The target was a thioredoxin-like fold domain-containing protein from Thermodesulfobacteriaceae.

Target sequence: MQRFVKVFGTGCLKCETLYENVKKAAQELGIEVFIEKVQDIKQMALFGVLKTPGLWIDGQLVSQGELLSVEDVKKLLSK

Starting minibinder sequence: RRRRRRRIERIARRIFEKYYPKVSFEFDEEDGVLIFVFRPEGERITEEDAEEIKEEITEALEELDDEDEFVVYSLYDDDDPVNAIHIVIIVRQ

Here is the predicted structure of the unmutated complex.
């Protein structure tokens, strides 16, 4: 099962960590993910991100303003 | 459409400049949606000023044309240590 993921943020440590947590979560679940880093504020506005970092999965913004743990991301990817 | 973009930009910039004289501005258009992003150059906008700026812009835009829907809000970018708050205007045509 392949999931499409967007990580929103302008490139600081929180955004990099969330990106790595998504990769690790996918590996632990044994699923394929396509992950896009979105650093453009205008794109964040289009997707309804009010506070970085943001996490979007398969058409839905599932989190914003939080640095999610690997376990948190696994729960979101398993839905 | 180009005339509407310039009018919105001019109004929002004029209001923003009352609070912060150096304004960084970005614009994009995707799928009939206009996006305007304003922030001060090199200084942090306060939450109090952000609320006042949003209120003034909202009032001014409501006087233009009621056919379009618009939203004015603050986007908090914790990744930007200088310009953590951006004033965003979205117009759906």
């Amino acid at each position: 099962m392949q999931r499409f993921v967007k990580v929103f943020g302008t490139g600081c440590l929180k955004c990099e960590t969330l990106y790595e947590n998504v990769k690790k979560a996918a590996q632990e679940l044994g699923i394929e993910v396509f992950i896009e880093k979105v650093q453009d504020i205008k794109q964040m506005a289009l997707f309804g991100v009010l506070k970085t970092p943001g996490l979007w999965i398969d058409g839905q913004l599932v989190s914003q303003g939080e640095l999610l743990s690997v376990e948190d991301v696994k729960k979101l990817l398993s839905k | 459409r180009r005339r509407r973009r310039r009018r919105i930009e001019r109004i929002a910039r004029r209001i923003f400049e009352k609070y912060y004289p150096k304004v960084s501005f970005e614009f994009d258009e995707e799928d009939g949606v206009l996006i305007f992003v304003f922030r001060p150059e090199g200084e942090r906008i306060t939450e109090e000023d952000a609320e006042e700026i949003k209120e003034e812009i909202t009032e001014a835009l409501e006087e233009l044309d009621d056919e379009d829907e618009f939203v004015v809000y603050s986007l908090y970018d914790d990744d930007d240590p200088v310009n953590a708050i951006h004033i965003v205007i979205i117009v759906r045509q």

All structures and binding effects described here were computed, and none was measured.

Once I35F was introduced in the first round, the predicted interaction weakened. I35, on the binder's second strand, had rested against K42 and L46 of a target helix, whereas the variant could not be placed reliably on the target. The phenylalanine ring was probably too bulky for this space, and the starting design remained the running best.

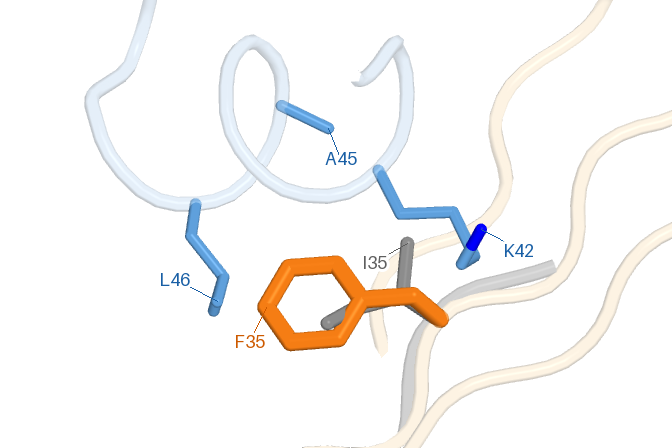
I35F beside target K42, A45 and L46, with the old side chain in gray, the new one in orange and target residues in blue. These views use one predicted model apiece and draw its polar contacts as dashes; a bond that most other predictions lack is treated as absent in the text.

For E26L+H86R, in the second round, predicted binding went down. Binder E26, on the first strand, had formed a salt bridge with target K42, despite lying near the like-charged D40, and H86, on the fourth strand, had lain against target I41. No dependable pose emerged. Losing the salt bridge or setting a charge beside I41 could each have been responsible, and the pair was discarded.

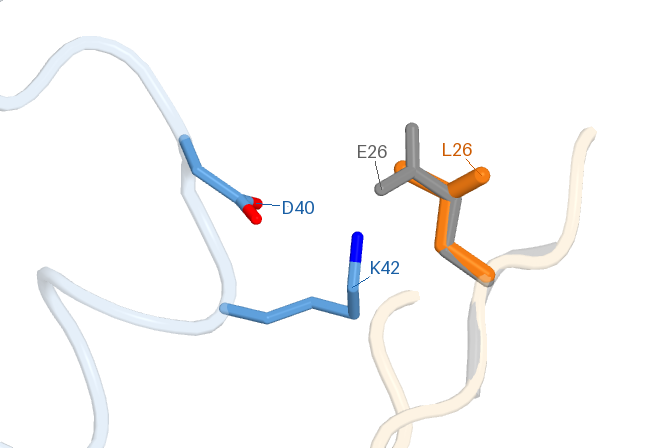
E26L near target D40 and K42.

With D79K, the binder was expected to bind the target less well. The loop residue D79 had hydrogen-bonded to the backbone of target T10 and touched both T10 and C12. The variant's position was uncertain, but lysine would have brought positive charge close to target K14, suggesting repulsion. The substitution was not kept.

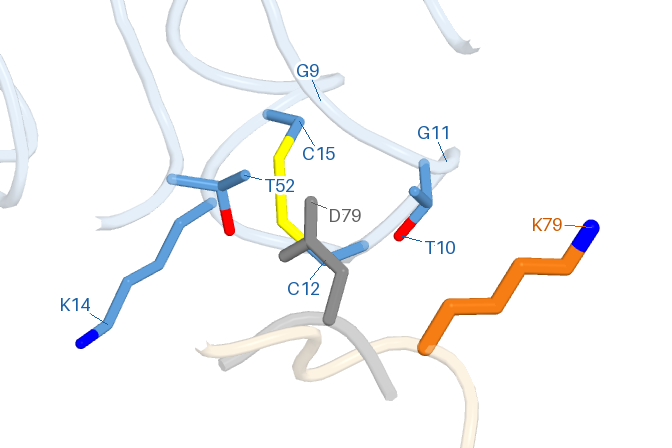
D79K near target T10, C12 and K14.

When S74E+L75S was introduced in round four, the modelled interaction weakened. On the binder's third strand, S74 had only grazed target L50, while L75 had nestled among I41, M44 and L50. Serine would leave that hydrophobic patch poorly covered, a plausible reason why no convincing complex formed, although the added glutamate may have contributed. Both were set aside.

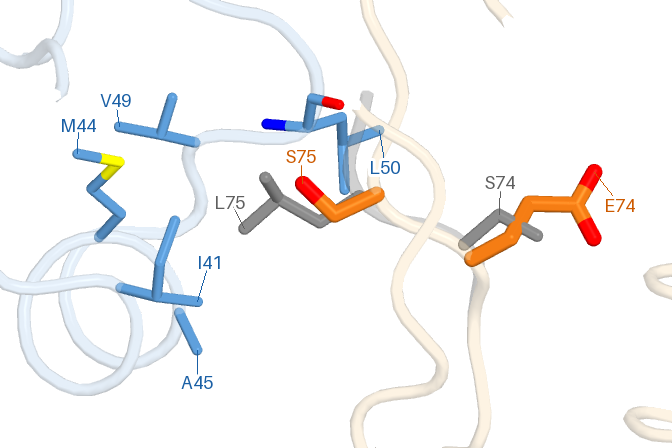
S74E+L75S facing target I41, M44 and L50.

Round five tested E26P+E30L+D77F+I90V, and predicted binding fell. Besides the E26 salt bridge, these substitutions removed the side chains that hydrogen-bonded binder E30 to target Q43 and binder D77 to target T10 and T52. Binder I90 had only brushed target A45. Proline also tends to disrupt strands, so there were several possible causes and no trustworthy pose to distinguish them. The running best was unchanged.

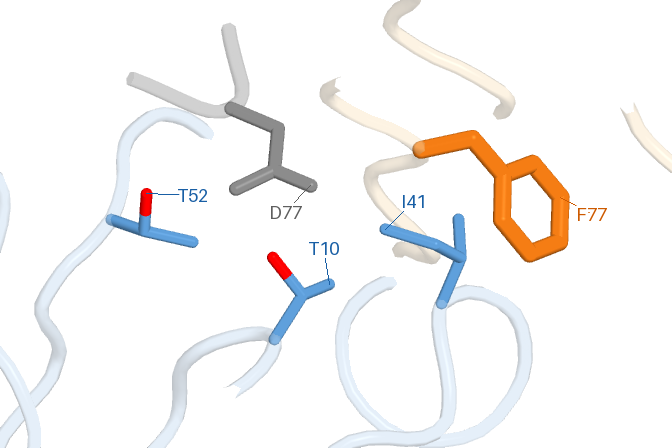
D77F among target T10, I41 and T52.

The binder carrying E30I+Y73L+D77L+D79V was predicted to bind worse in round six. Binder Y73, on the third strand, had covered target A45 and L50, and the three acidic residues had supplied hydrogen bonds to target Q43, T10 and T52. Aliphatic side chains cannot make such bonds, which may explain why the binding mode was unresolved. No single substitution could be blamed, and none was retained.

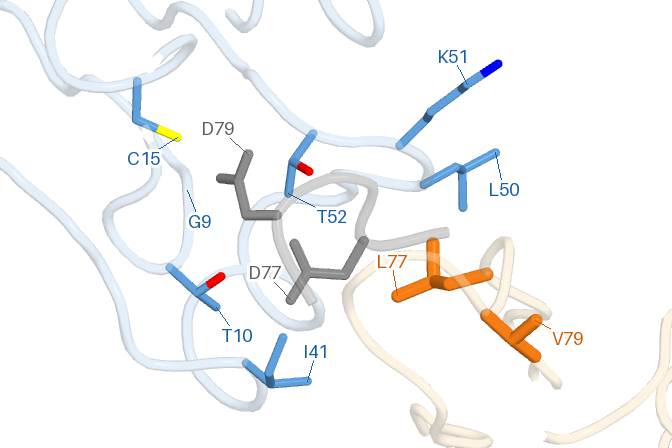
D77L+D79V near target T10, I41 and T52.

After L75F was introduced in round seven, the computed interaction weakened. Leucine's contacts with target I41, M44 and L50 gave way to an ill-defined arrangement. Since phenylalanine is also hydrophobic, the difficulty was presumably its size or flat shape, and leucine stayed.

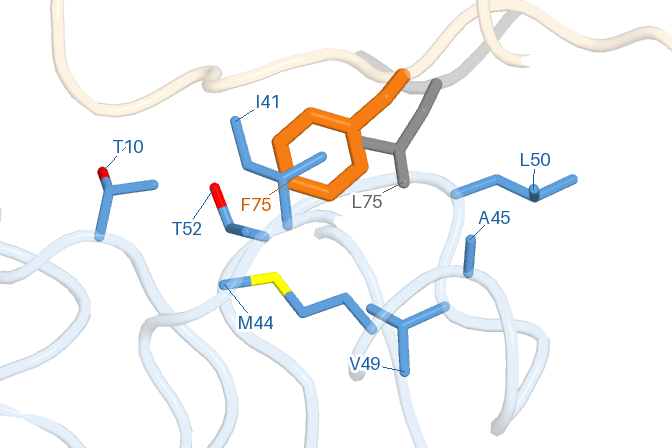
L75F beside target I41, M44, A45 and L50.

In the case of H86Y, in round eight, predicted binding went up. Tyrosine lay against target I41 as histidine had, and elsewhere binder D79 gained a hydrogen bond to the backbone of target K14. The larger aromatic ring may have covered the isoleucine more effectively. This variant became the running best.

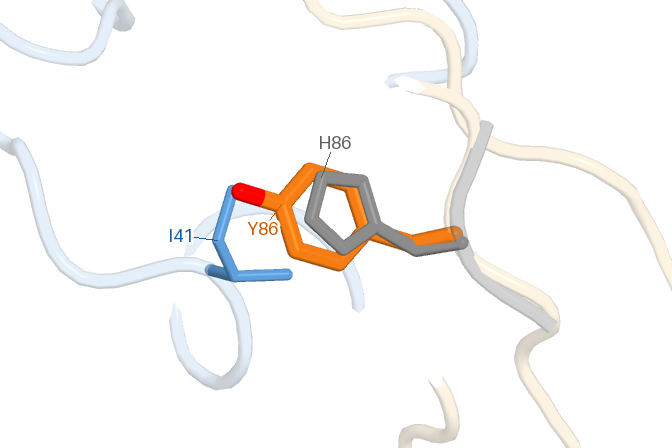
H86Y beside target I41.

With L75N made on that background, the binder was expected to bind far worse. In the running best, L75 contacted target I41, M44 and V49, but the asparagine variant had no reliable placement. Asparagine is close to leucine in size, so the likely cost was burying a polar amide among nonpolar groups, in keeping with the earlier serine variant. It was rejected.

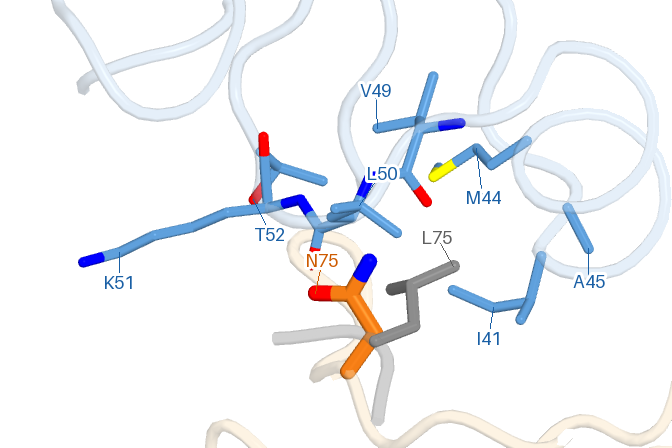
L75N facing target I41, M44 and V49.

Once Y76L+D78A was introduced in round ten, the predicted interaction weakened sharply. Binder Y76 had joined the third strand to target L50 and T52 through backbone-to-backbone hydrogen bonds, while also leaning on K51. Binder D78 had formed a salt bridge with target K14 and a backbone hydrogen bond to T52. No credible pose remained. Both new residues could in principle make the backbone bonds, pointing to the lost ring, the lost charge or both, and the pair was dropped.

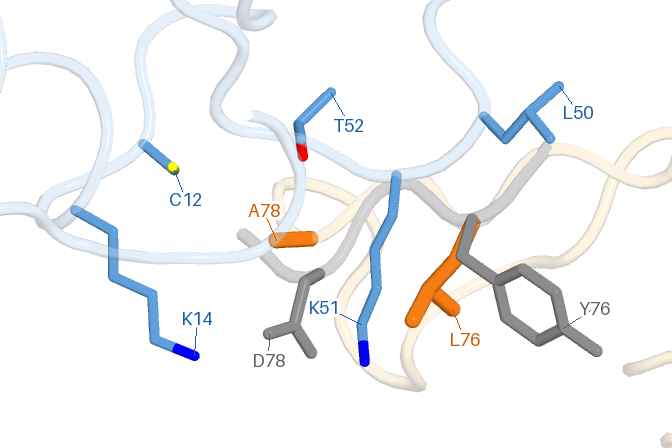
Y76L+D78A near target K14, L50, K51 and T52.

For E41P+Y73R+L75I+I90M, in round eleven, computed binding rose. Binder I75 contacted target I41, M44, A45 and L50, where leucine had met I41, M44 and V49. M90, on the fourth strand, reached target L46 as well as A45. R73 still lay on target L50 but lacked tyrosine's hydrogen bond to the A45 backbone, and binder loop position 41 had no lasting contact before or after. Binder D77 also settled against target T52. Better hydrophobic coverage was a reasonable explanation, though no substitution was isolated. All four entered the running best.

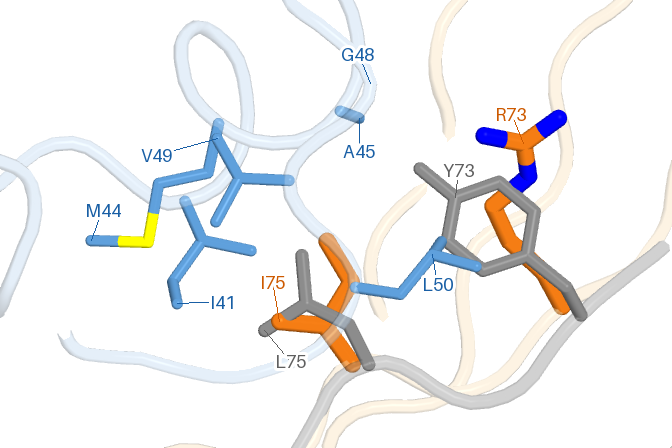
Y73R+L75I against target I41, M44, A45 and L50.

When D79Q was made in round twelve, the binder was predicted to bind better. Aspartate had touched target K14 and hydrogen-bonded to its backbone, whereas glutamine only skimmed T10 and C12. Binder D78 gained contact with target C12, but I75 lost contact with target I41, and D77 no longer pressed against T52. These changes did not explain the gain. Read alongside D79K, the result suggested that a neutral polar residue suited this loop better than a positive one. Q79 was carried forward.

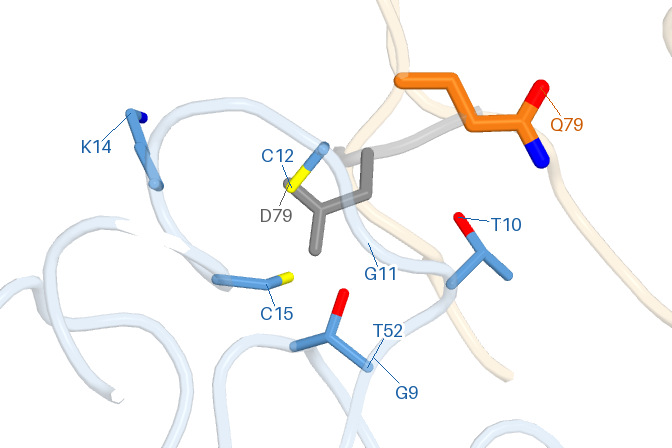
D79Q near target T10, C12 and K14.

Upon introduction of I35V+N83I in round thirteen, the modelled interaction strengthened. Valine kept isoleucine's contacts with target K42 and L46, and nearby binder V37 now reached K42 too. On the fourth strand, N83 had grazed target K51, while I83 made no consistent contact, and binder D78 lost its contact with target C12. A smaller residue at 35 may have let the sheet sit closer to the target helix, consistent with I35F, but the two substitutions were not separated. Both joined the running best.

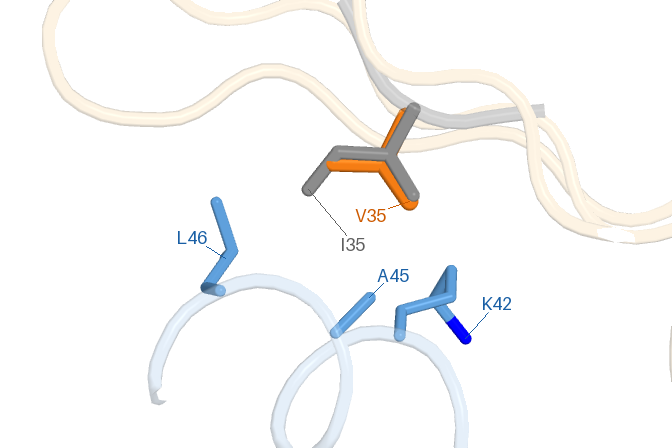
I35V beside target K42, A45 and L46.

With R4L, in round fourteen, predicted binding declined. Neither arginine nor leucine at this position in the binder's first helix made steady contact with the target, so the interface offered no explanation. Arginine was retained.

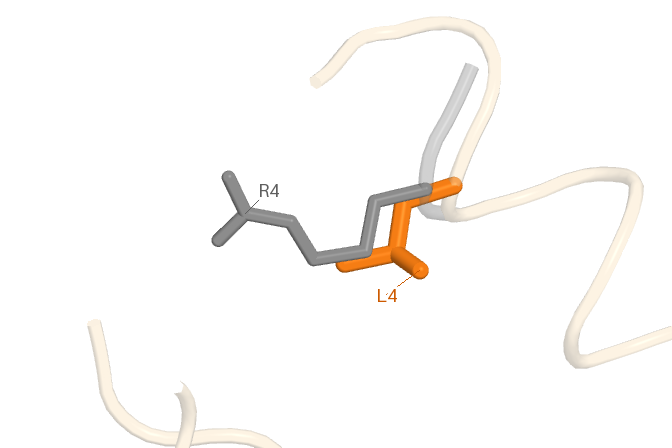
R4L, with no target residue close enough to be drawn.

The binder bearing Y76R was expected to bind much worse in round fifteen. Arginine preserved the backbone bonds to target L50 and T52 and the contact with K51. Elsewhere, hydrogen bonds from binder E30 to target Q43 and from binder D77 to the target T10 backbone disappeared, as did the contact of I75 with target A45. New contacts of binder I75, D78 and A84 with target V49, C12 and I41, respectively, evidently did not compensate. A positive charge beside K51 may have unsettled the interface, and the earlier leucine variant was likewise compatible with a preference for the ring. Y76 stayed.

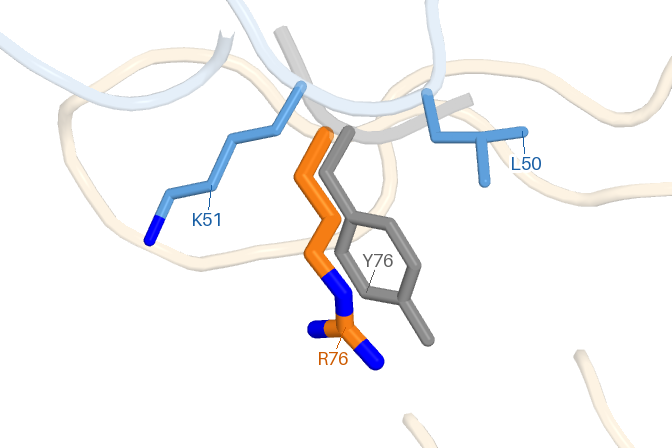
Y76R beside target L50 and K51.

Once M90R was introduced in round sixteen, the predicted interaction weakened greatly. Methionine had rested on target A45, whereas arginine found no stable partner. Binder R39 and A84 gained contact with target I41, and Y86 with A45, but the same E30, I75 and D77 interactions were lost as with Y76R. The charged group apparently suited this nonpolar spot poorly and shifted the binder. The substitution was discarded.

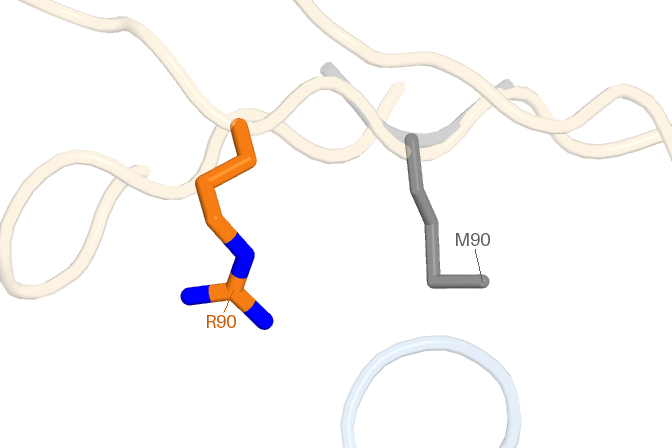
M90R, with the old binder laid onto the new pose and no target residue close enough to be drawn.

The best design overall was that of round thirteen, which differed from the start by I35V+E41P+Y73R+L75I+D79Q+N83I+H86Y+I90M. It was predicted to bind far better than the starting design, with a confidently modelled interface.

Final binder sequence: RRRRRRRIERIARRIFEKYYPKVSFEFDEEDGVLVFVFRPPGERITEEDAEEIKEEITEALEELDDEDEFVVRSIYDDQDPVIAIYIVIMVRQ

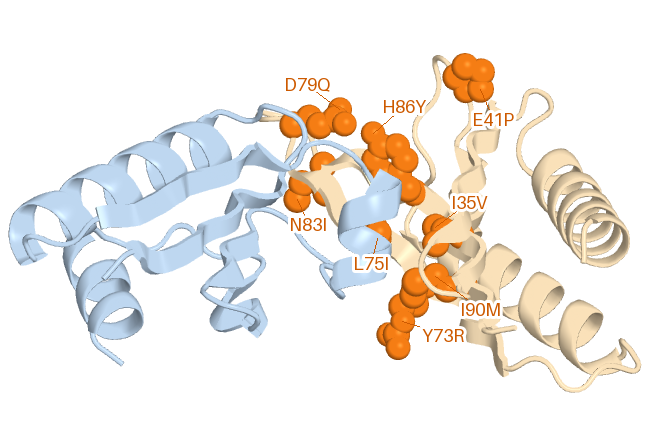
The final complex, with the target in pale blue, the binder in pale orange and side chains differing from the start as orange spheres.

Taken together, the predictions favored a binder whose third strand paired with the backbone of target L50 and T52, with tyrosine at binder position 76 lying on K51. Beside it, the target surface from I41 to L50 called for hydrophobic side chains of fitting size: a medium aliphatic residue at binder 75, compact ones at 33, 35 and 37, tyrosine at 86 and a nonpolar residue such as methionine at 90. Around this core, the best design kept binder E26 and D78 in salt bridges with target K42 and K14, E30 hydrogen-bonded to Q43, and D77 to T10 and T52, although these acids were only ever replaced in combination with other changes. Neutral glutamine was preferred at binder 79. The predictions disfavored phenylalanine at 35 or 75, polar residues at 75, and positive charge at 76, 79 or 90.